Changing a minibinder against an IS110-like transposase domain

The starting design is a 67-residue minibinder that lays two helices against its target, the Transposase IS110-like N-terminal domain-containing protein from Bacillales.

Target sequence: MDVLIERACGLDVHKKSITACIGTPEGKEIKTFRTHTVFLLNLIDWIKQHRCTHVAMESTGVFWKPVVNLLEAEEIQFLVVNHSTSKPFPAGKRM

Starting design: NIMKEIAQKAIKKVESISEYLDDMQNAPFDIVMNGSGKAREEADELADIIGEPLVKLYFLHKALRAV

Computed backbone of the complex, before any changes:
Amino acid sequence: MDVLIERACGLDVHKKSITACIGTPEGKEIKTFRTHTVFLLNLIDWIKQHRCTHVAMESTGVFWKPVVNLLEAEEIQFLVVNHSTSKPFPAGKRM
Amino acid sequence: NIMKEIAQKAIKKVESISEYLDDMQNAPFDIVMNGSGKAREEADELADIIGEPLVKLYFLHKALRAV
Repeated sequence: MDVLIERACGLDVHKKSITACIGTPEGKEIKTFRTHTVFLLNLIDWIKQHRCTHVAMESTGVFWKPVVNLLEAEEIQFLVVNHSTSKPFPAGKRM
Repeated sequence: NIMKEIAQKAIKKVESISEYLDDMQNAPFDIVMNGSGKAREEADELADIIGEPLVKLYFLHKALRAV
């Protein structure tokens, strides 16, 4: 029996919007959120509602700062994913 | 309920202020994209300074929405 399926969220952050994709045993959901700091409440609530254990964010542009600040402030663990990395885990996400 | 009405007005103001600060946080990077490494470091530091009140506004907004 496979029990490798986790509740994970991937974020693609742009200037005005974030495309978020949550994968769970029930399926895949895609939703778009506003990038403005106070409206990231909606993204964070959505991540918590699905009880995601892993959040990955692709590092593009300069618009990631509010997302990182709030993920840290809400104590949500996350990883920065890079096209060129093949390492098992990112160095900057240790607690 | 009058307390909820007051909170809704405050929410709109907080949203406006936060939007302005979000724009201010991003603007230095747009200006110094072709600047020196020193200029980029200063822009990054300013963005972190602006980030602190943004986090506080996020939690204020969250609290107001719970009223």

The binder's first helix runs past the target's His36, Thr37 and Val38 and on to Val62 and Phe63. Its second helix covers the target's Leu41, Leu70 and Ala73, and forms salt bridges with target Lys65 and Glu74.

All structures and outcomes here come from computation, with nothing measured in the laboratory. Each design makes its changes to the binder's best design so far and is compared with it.

1. Q: Binder Glu15, in the first helix, rests against target Phe39. Is there any binding penalty from E15L? A: Yes, a penalty is predicted, and the starting design stays. The leucine touches target Val38 instead, and binder Tyr58 loses contact with target Thr37. A greasier side chain apparently gains nothing here if it leaves the aromatic ring.

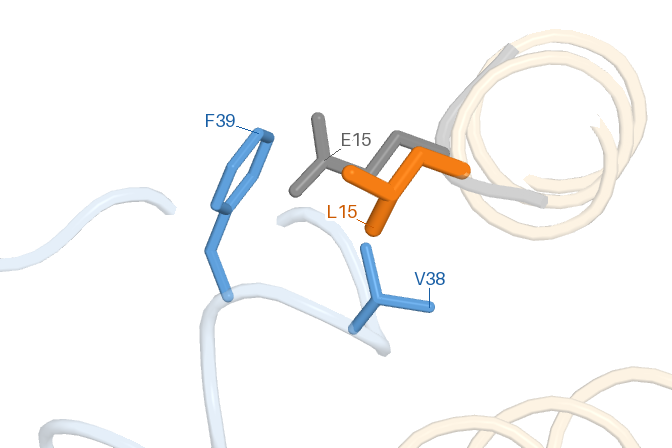
E15L beside target Val38 and Phe39, with the old side chain gray, the new one orange and the target's residues blue. Here and below, any dashes link polar atoms that lie close in one sampled model; the discussion ignores those that don't recur across predictions.

2. Q: In the first helix, Ser18 touches target Val38, while Gln25 only grazes target Lys65, Pro66 and Asn69. Would S18E with Q25R likely compromise the binder's hold? A: Unlikely; the hold is predicted to tighten, and both changes carry forward. Glu18 lies against target Thr37 and Arg25 against target Pro66. Binder His61 and Arg65 gain contact with target Leu41, although the contacts with target Phe39, Arg34 and Phe63 go. The longer side chains may seat the binder better, but neither can be credited alone.

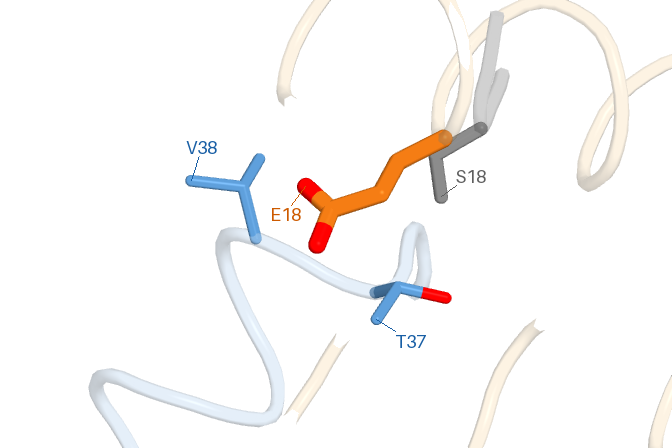
S18E with target Thr37 and Val38.

3. Q: Binder Glu18 now sits against target Thr37. Is E18M harmful or helpful? A: Very harmful, by prediction, so Glu18 stays. Methionine touches both target Thr37 and Val38, but the second helix suffers: Tyr58, His61 and Arg65 lose their packing with target Ile44, Val38 and Leu41, respectively. A side chain of similar length without the charge seems to shift how the binder sits.

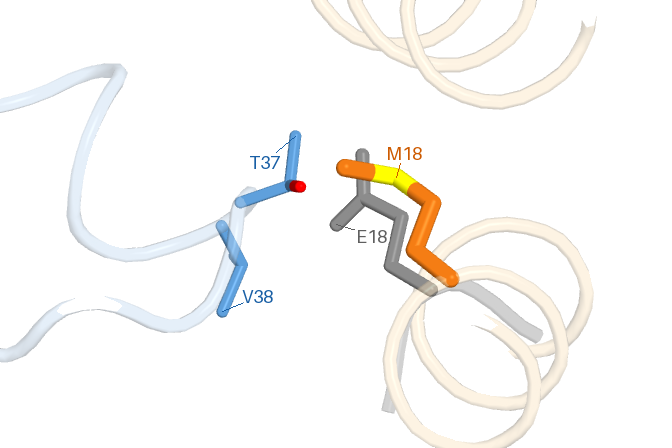
E18M with target Thr37 and Val38.

4. Q: Arg65, late in the binder's second helix, lies on target Leu41, hydrogen-bonds to Asn42 and forms a salt bridge with Asp45. Does R65M carry a binding penalty? A: Yes, in the model, and the arginine is kept. Methionine still covers Leu41 but makes neither polar link, and binder Tyr58 slips off target Ile44. Arginine probably suits this spot because its stem meets the leucine while its charged tip reaches the polar neighbours.

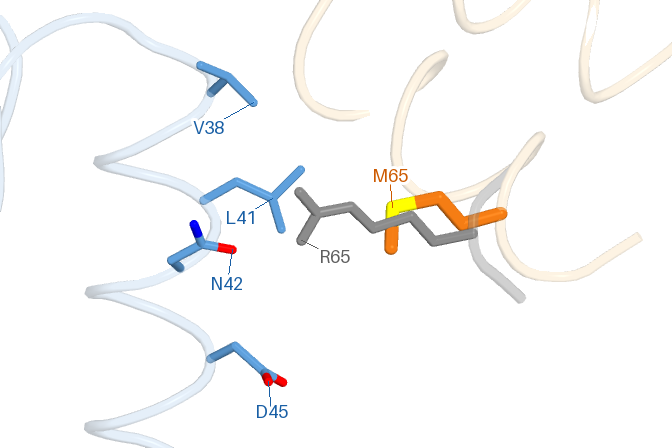
R65M with target Val38, Leu41, Asn42 and Asp45.

5. Q: Phe29, in the binder's first helix, contacts target Val62. Would F29Y be likely to loosen the hold? A: No, a firmer hold is expected, and Tyr29 joins the best design so far. Its ring meets target Val62, Phe63 and Pro66. Nearby, binder Val32 gains contact with Val62, and binder Met33 with target Gly61 and Phe63. The added hydroxyl has no evident hydrogen-bond partner, so the benefit probably comes from a better fit over this nonpolar patch.

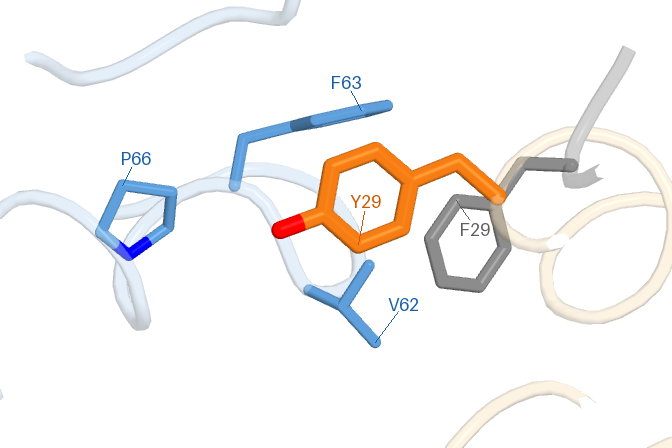
F29Y with target Val62, Phe63 and Pro66.

6. Q: Does E18Y, which replaces the binder glutamate lying on target Thr37, harm or help? A: It does great harm in the prediction and is dropped. The model finds no reliable placement for the binder, so there are no new contacts to interpret. A bulky, uncharged ring may simply be a poor match for this position.

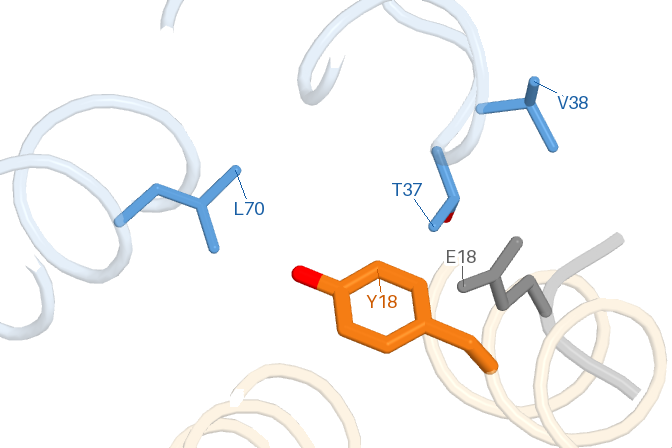
E18Y with target Thr37, Val38 and Leu70.

7. Q: In the first helix, Glu18 touches target Thr37, and Met33 touches target Gly61 and Phe63. Any binding penalty from E18A with M33L? A: Yes, a large computed one, so neither is kept. Ala18 meets target Val38 instead, and Leu33 finds no lasting partner. Contacts from the starting design with target Phe39 and Phe63 return, but binder Tyr29 leaves Phe63, Val32 leaves target Val62, and Asp44 loses its salt bridge to target Lys65. Either shorter side chain could be responsible.

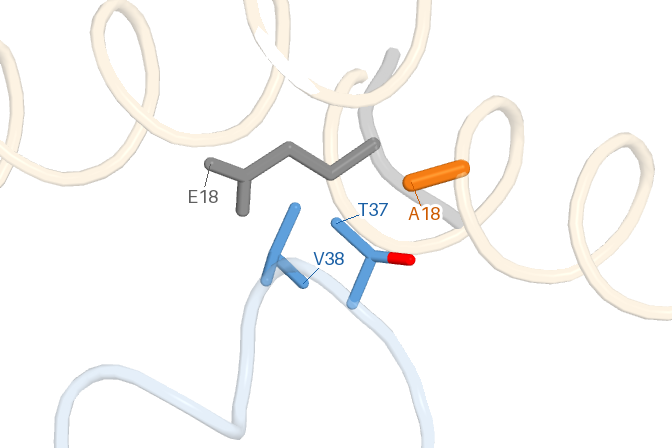
E18A with target Thr37 and Val38.

8. Q: Binder Tyr29 spans target Val62, Phe63 and Pro66. Is Y29S likely to compromise the hold? A: Yes, the modelled hold weakens, and the tyrosine remains. Serine only brushes Phe63. It keeps a hydroxyl but gives up the ring, which suggests that broad coverage of the patch is what matters.

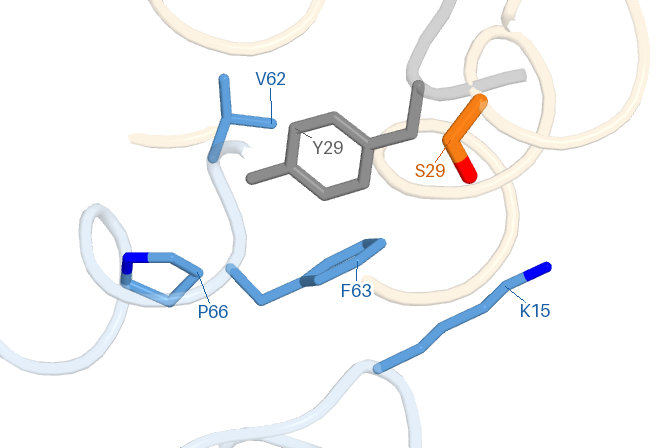
Y29S with target Lys15, Val62, Phe63 and Pro66.

9. Q: Binder Glu18 contacts target Thr37, and binder Arg65 engages target Leu41, Asn42 and Asp45. Is E18T with R65Y harmful or helpful? A: The pair is predicted to be very harmful and is set aside. Thr18 touches target Thr37 and Val38, while Tyr65 has no consistent contact. Binder Glu15 picks up Val38, and binder His61 loses Leu41. Removing arginine's polar links plausibly contributes, but the cost cannot be divided between the changes.

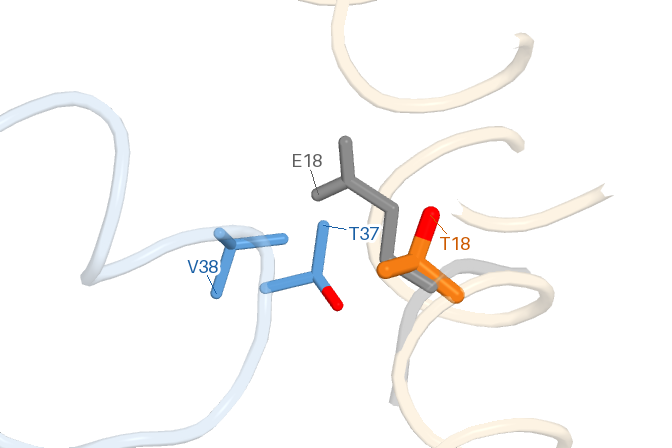
E18T with target Thr37 and Val38.

10. Q: Asn26, in the binder's first helix, has no regular contact with the target at this stage. Does N26D bring a binding penalty? A: None; the prediction is a bonus, and Asp26 carries forward. The aspartate has no regular partner either, so direct contacts do not explain the gain. One possibility is longer-range attraction between its negative charge and the target's nearby Lys15 and Lys16.

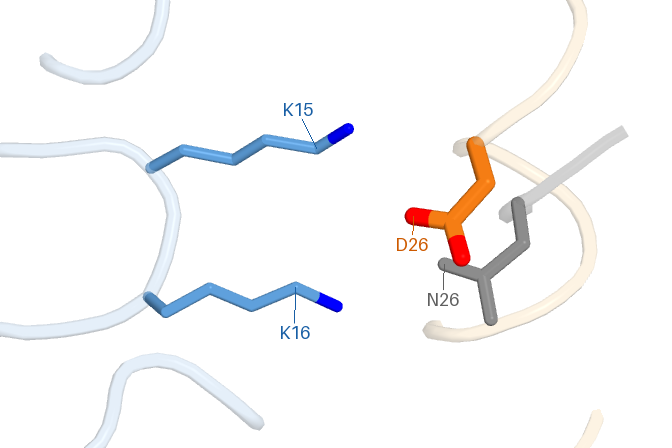
N26D with target Lys15 and Lys16.

11. Q: Would E18D, shortening the acidic binder side chain on target Thr37, likely compromise the hold? A: Yes, the predicted hold is far weaker, so Glu18 stays. Aspartate touches target Thr37 and Val38 and hydrogen-bonds to the Val38 backbone. However, binder Glu19 loses its hydrogen bond to target His36, Asp22 its packing on Thr37, and Arg65 its hydrogen bond to target Asn42. Together with the methionine result, this suggests that position 18 needs both glutamate's reach and its charge.

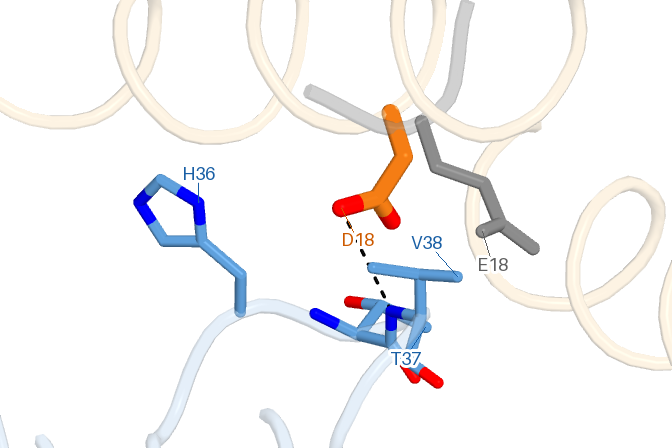
E18D with target His36, Thr37 and Val38.

12. Q: Binder Tyr29 covers target Val62, Phe63 and Pro66. In the second helix, Lys62 lies on target Leu41 and pairs with Glu74, though it is close to the like-charged Lys48. Is Y29L with K62Y harmful or helpful? A: Severely harmful, according to the model, and both are discarded. No dependable bound arrangement emerges. The design gives up a ring at one site and a salt bridge at another, and either loss could matter.

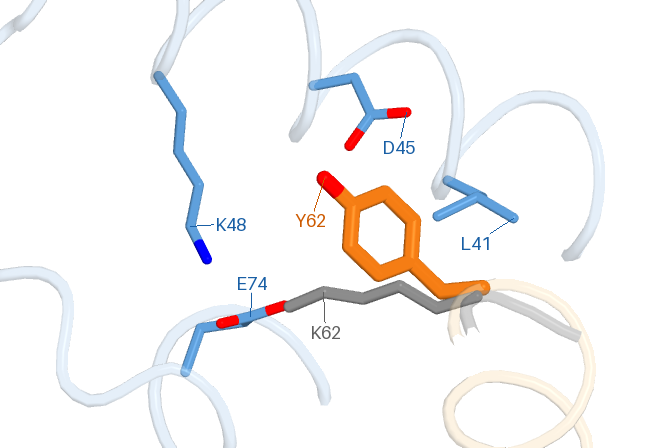
K62Y, with the variant laid onto the earlier design's pose, beside target Leu41, Asp45, Lys48 and Glu74.

13. Q: Arg40, in the binder's second helix, makes no persistent contact with the target. Any binding penalty from R40L? A: Yes, one is predicted, and Arg40 is retained. Leucine makes no persistent contact either. Elsewhere, binder Tyr29 and Val32 lose target Phe63 and Val62, respectively, and the hydrogen bond to target His36 passes from binder Glu19 to Asp23. The effect looks indirect, perhaps through how the binder's helices sit together.

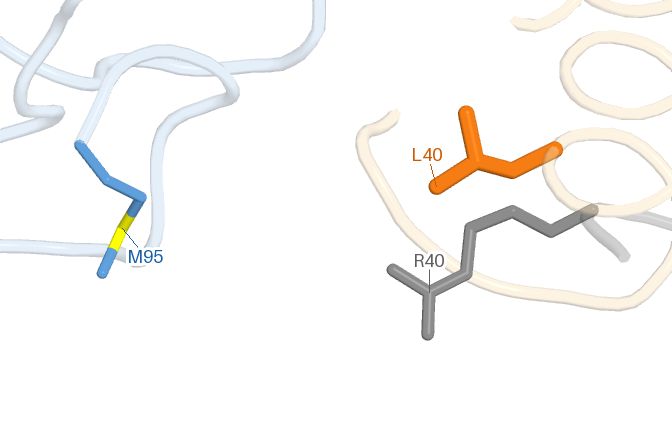
R40L with target Met95.

14. Q: Binder Tyr29 rests on target Val62, Phe63 and Pro66, while binder Arg40 has no fixed partner on the target. Would Y29E with R40N likely weaken the hold? A: Yes, greatly, in the prediction, and neither carries forward. Neither new residue holds a target contact, and binder Val32 and Met33 come off the patch from target Gly61 to Phe63. Binder Asp26 gains a hydrogen bond to target His36, and Val55 touches target Asn69. A charge probably suits the nonpolar patch poorly, though R40N may share the blame.

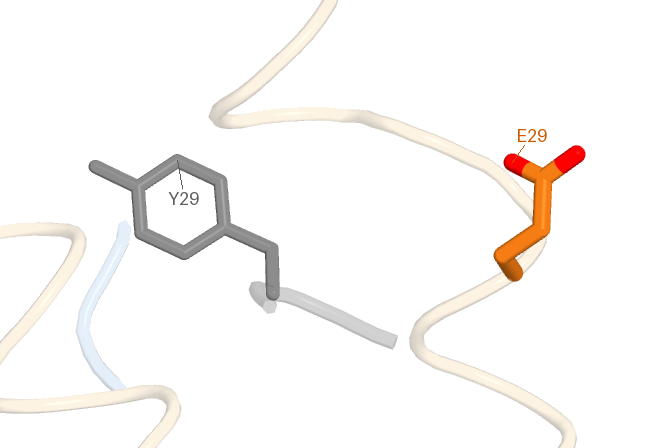
Y29E, with the old binder laid onto the new pose and no target residue close enough to be drawn.

15. Q: Asp22, in the binder's first helix, nestles against target His36 and Thr37, hydrogen-bonding to both the side chain and backbone of Thr37. Does D22T harm or help? A: It is predicted to harm badly, so Asp22 stays. Threonine makes only glancing contact and neither hydrogen bond. Binder Glu19, Tyr29 and Lys62 also lose their links to target His36, Phe63 and Leu41, respectively. The carboxylate probably acts as an anchor that a lone hydroxyl cannot replace.

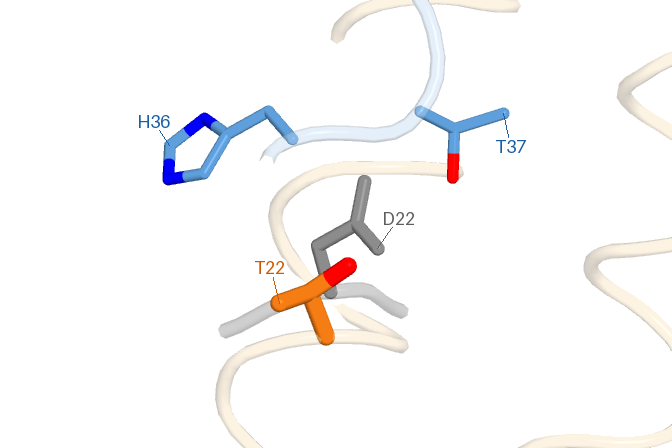
D22T with target His36 and Thr37.

16. Q: Tyr58, in the binder's second helix, sits among target Leu41, Ile44, Leu70 and Glu74 and hydrogen-bonds to Glu74. Is there a binding penalty from Y58L? A: Yes, a heavy predicted penalty, and the tyrosine is kept. The model cannot place this binder with confidence. Leucine is nonpolar, but it presumably falls short of filling the site, and it has no hydroxyl for Glu74.

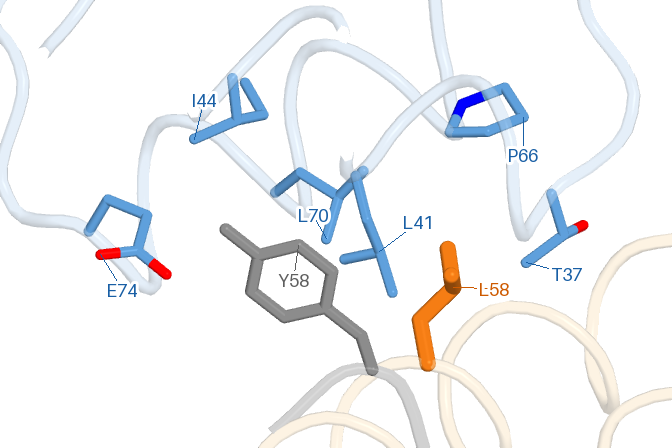
Y58L with target Thr37, Leu41, Ile44, Pro66, Leu70 and Glu74.

17. Q: In the second helix, Arg40 has no sustained target contact, and Asp48 forms a salt bridge with target Lys65. Would R40F with D48P likely compromise the hold? A: Yes, a far poorer hold is expected, and both are dropped. The binder's position becomes uncertain. Proline removes the charge and tends to disrupt helices, making it a plausible cause, but R40F is not tested separately.

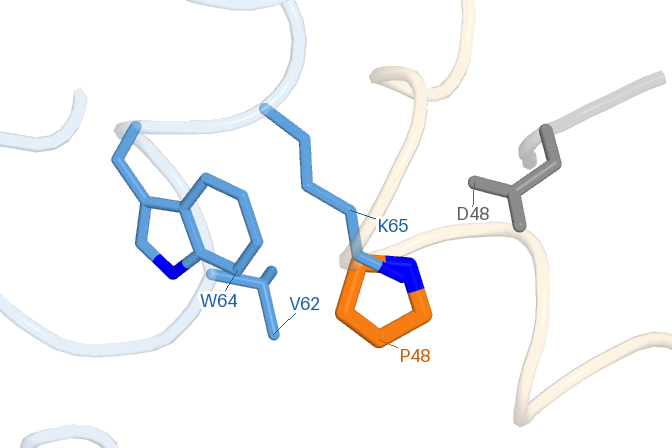
D48P, with the variant laid onto the earlier design's pose, beside target Val62, Trp64 and Lys65.

18. Q: Binder Tyr29 covers target Val62, Phe63 and Pro66, and binder Tyr58 contacts target Leu41, Ile44, Leu70 and Glu74. Is Y29H with Y58K harmful or helpful? A: Very harmful, as computed, so both tyrosines stay. The model settles on no trustworthy complex. Histidine offers a smaller, more polar ring, and lysine brings a charge to a largely nonpolar site. Either might undermine the packing.

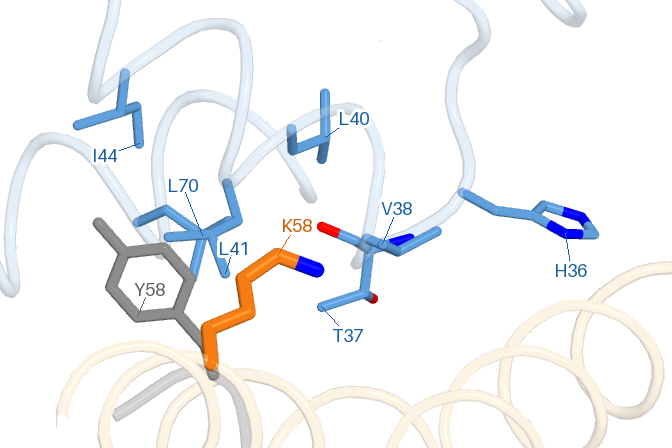
Y58K, with the variant laid onto the earlier design's pose, beside target Thr37, Leu41, Ile44 and Leu70.

The best design overall is design 10, which carries S18E, Q25R, N26D and F29Y. It is predicted to bind far better than the starting design, and its interface is modelled with confidence.

Final design: NIMKEIAQKAIKKVESIEEYLDDMRDAPYDIVMNGSGKAREEADELADIIGEPLVKLYFLHKALRAV

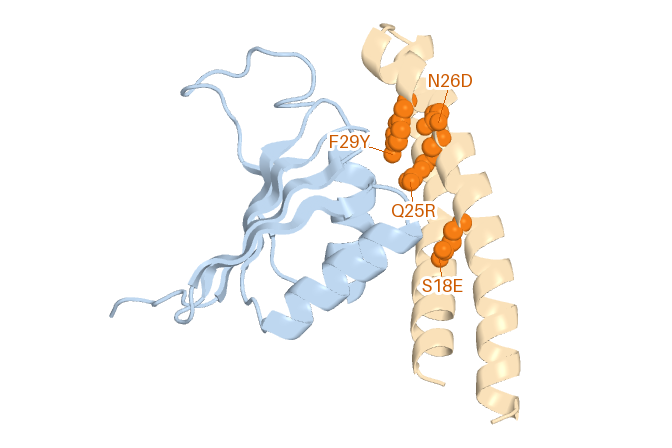
The whole final complex, with the target pale blue, the binder pale orange and the side chains that differ from the start shown as orange spheres.

What does this target want from a binder? In the first helix, the predictions favor Asp22 hydrogen-bonded to target Thr37, with glutamate beside it at position 18. They favor tyrosine at 29 over target Val62, Phe63 and Pro66, supported by binder Val32 and Met33. Arg25 lies on target Pro66, though its own contribution is not isolated. Aspartate is preferred to asparagine at 26, and binder Asp30 pairs with target Lys15.

In the second helix, the predictions favor Tyr58, with its ring among target Leu41, Ile44 and Leu70 and its hydroxyl on Glu74, and Arg65 reaching target Asn42 and Asp45. The best design also keeps salt bridges from binder Asp44 and Asp48 to target Lys65, and from binder Lys62 to target Glu74.

The predictions argue against shrinking either tyrosine, shortening or neutralizing Glu18, or replacing the polar groups at 22 and 65. Proline within the second helix is a probable risk. Added hydrophobicity is no shortcut, since leucine at 15 or 40 and methionine at 18 or 65 all lower predicted binding.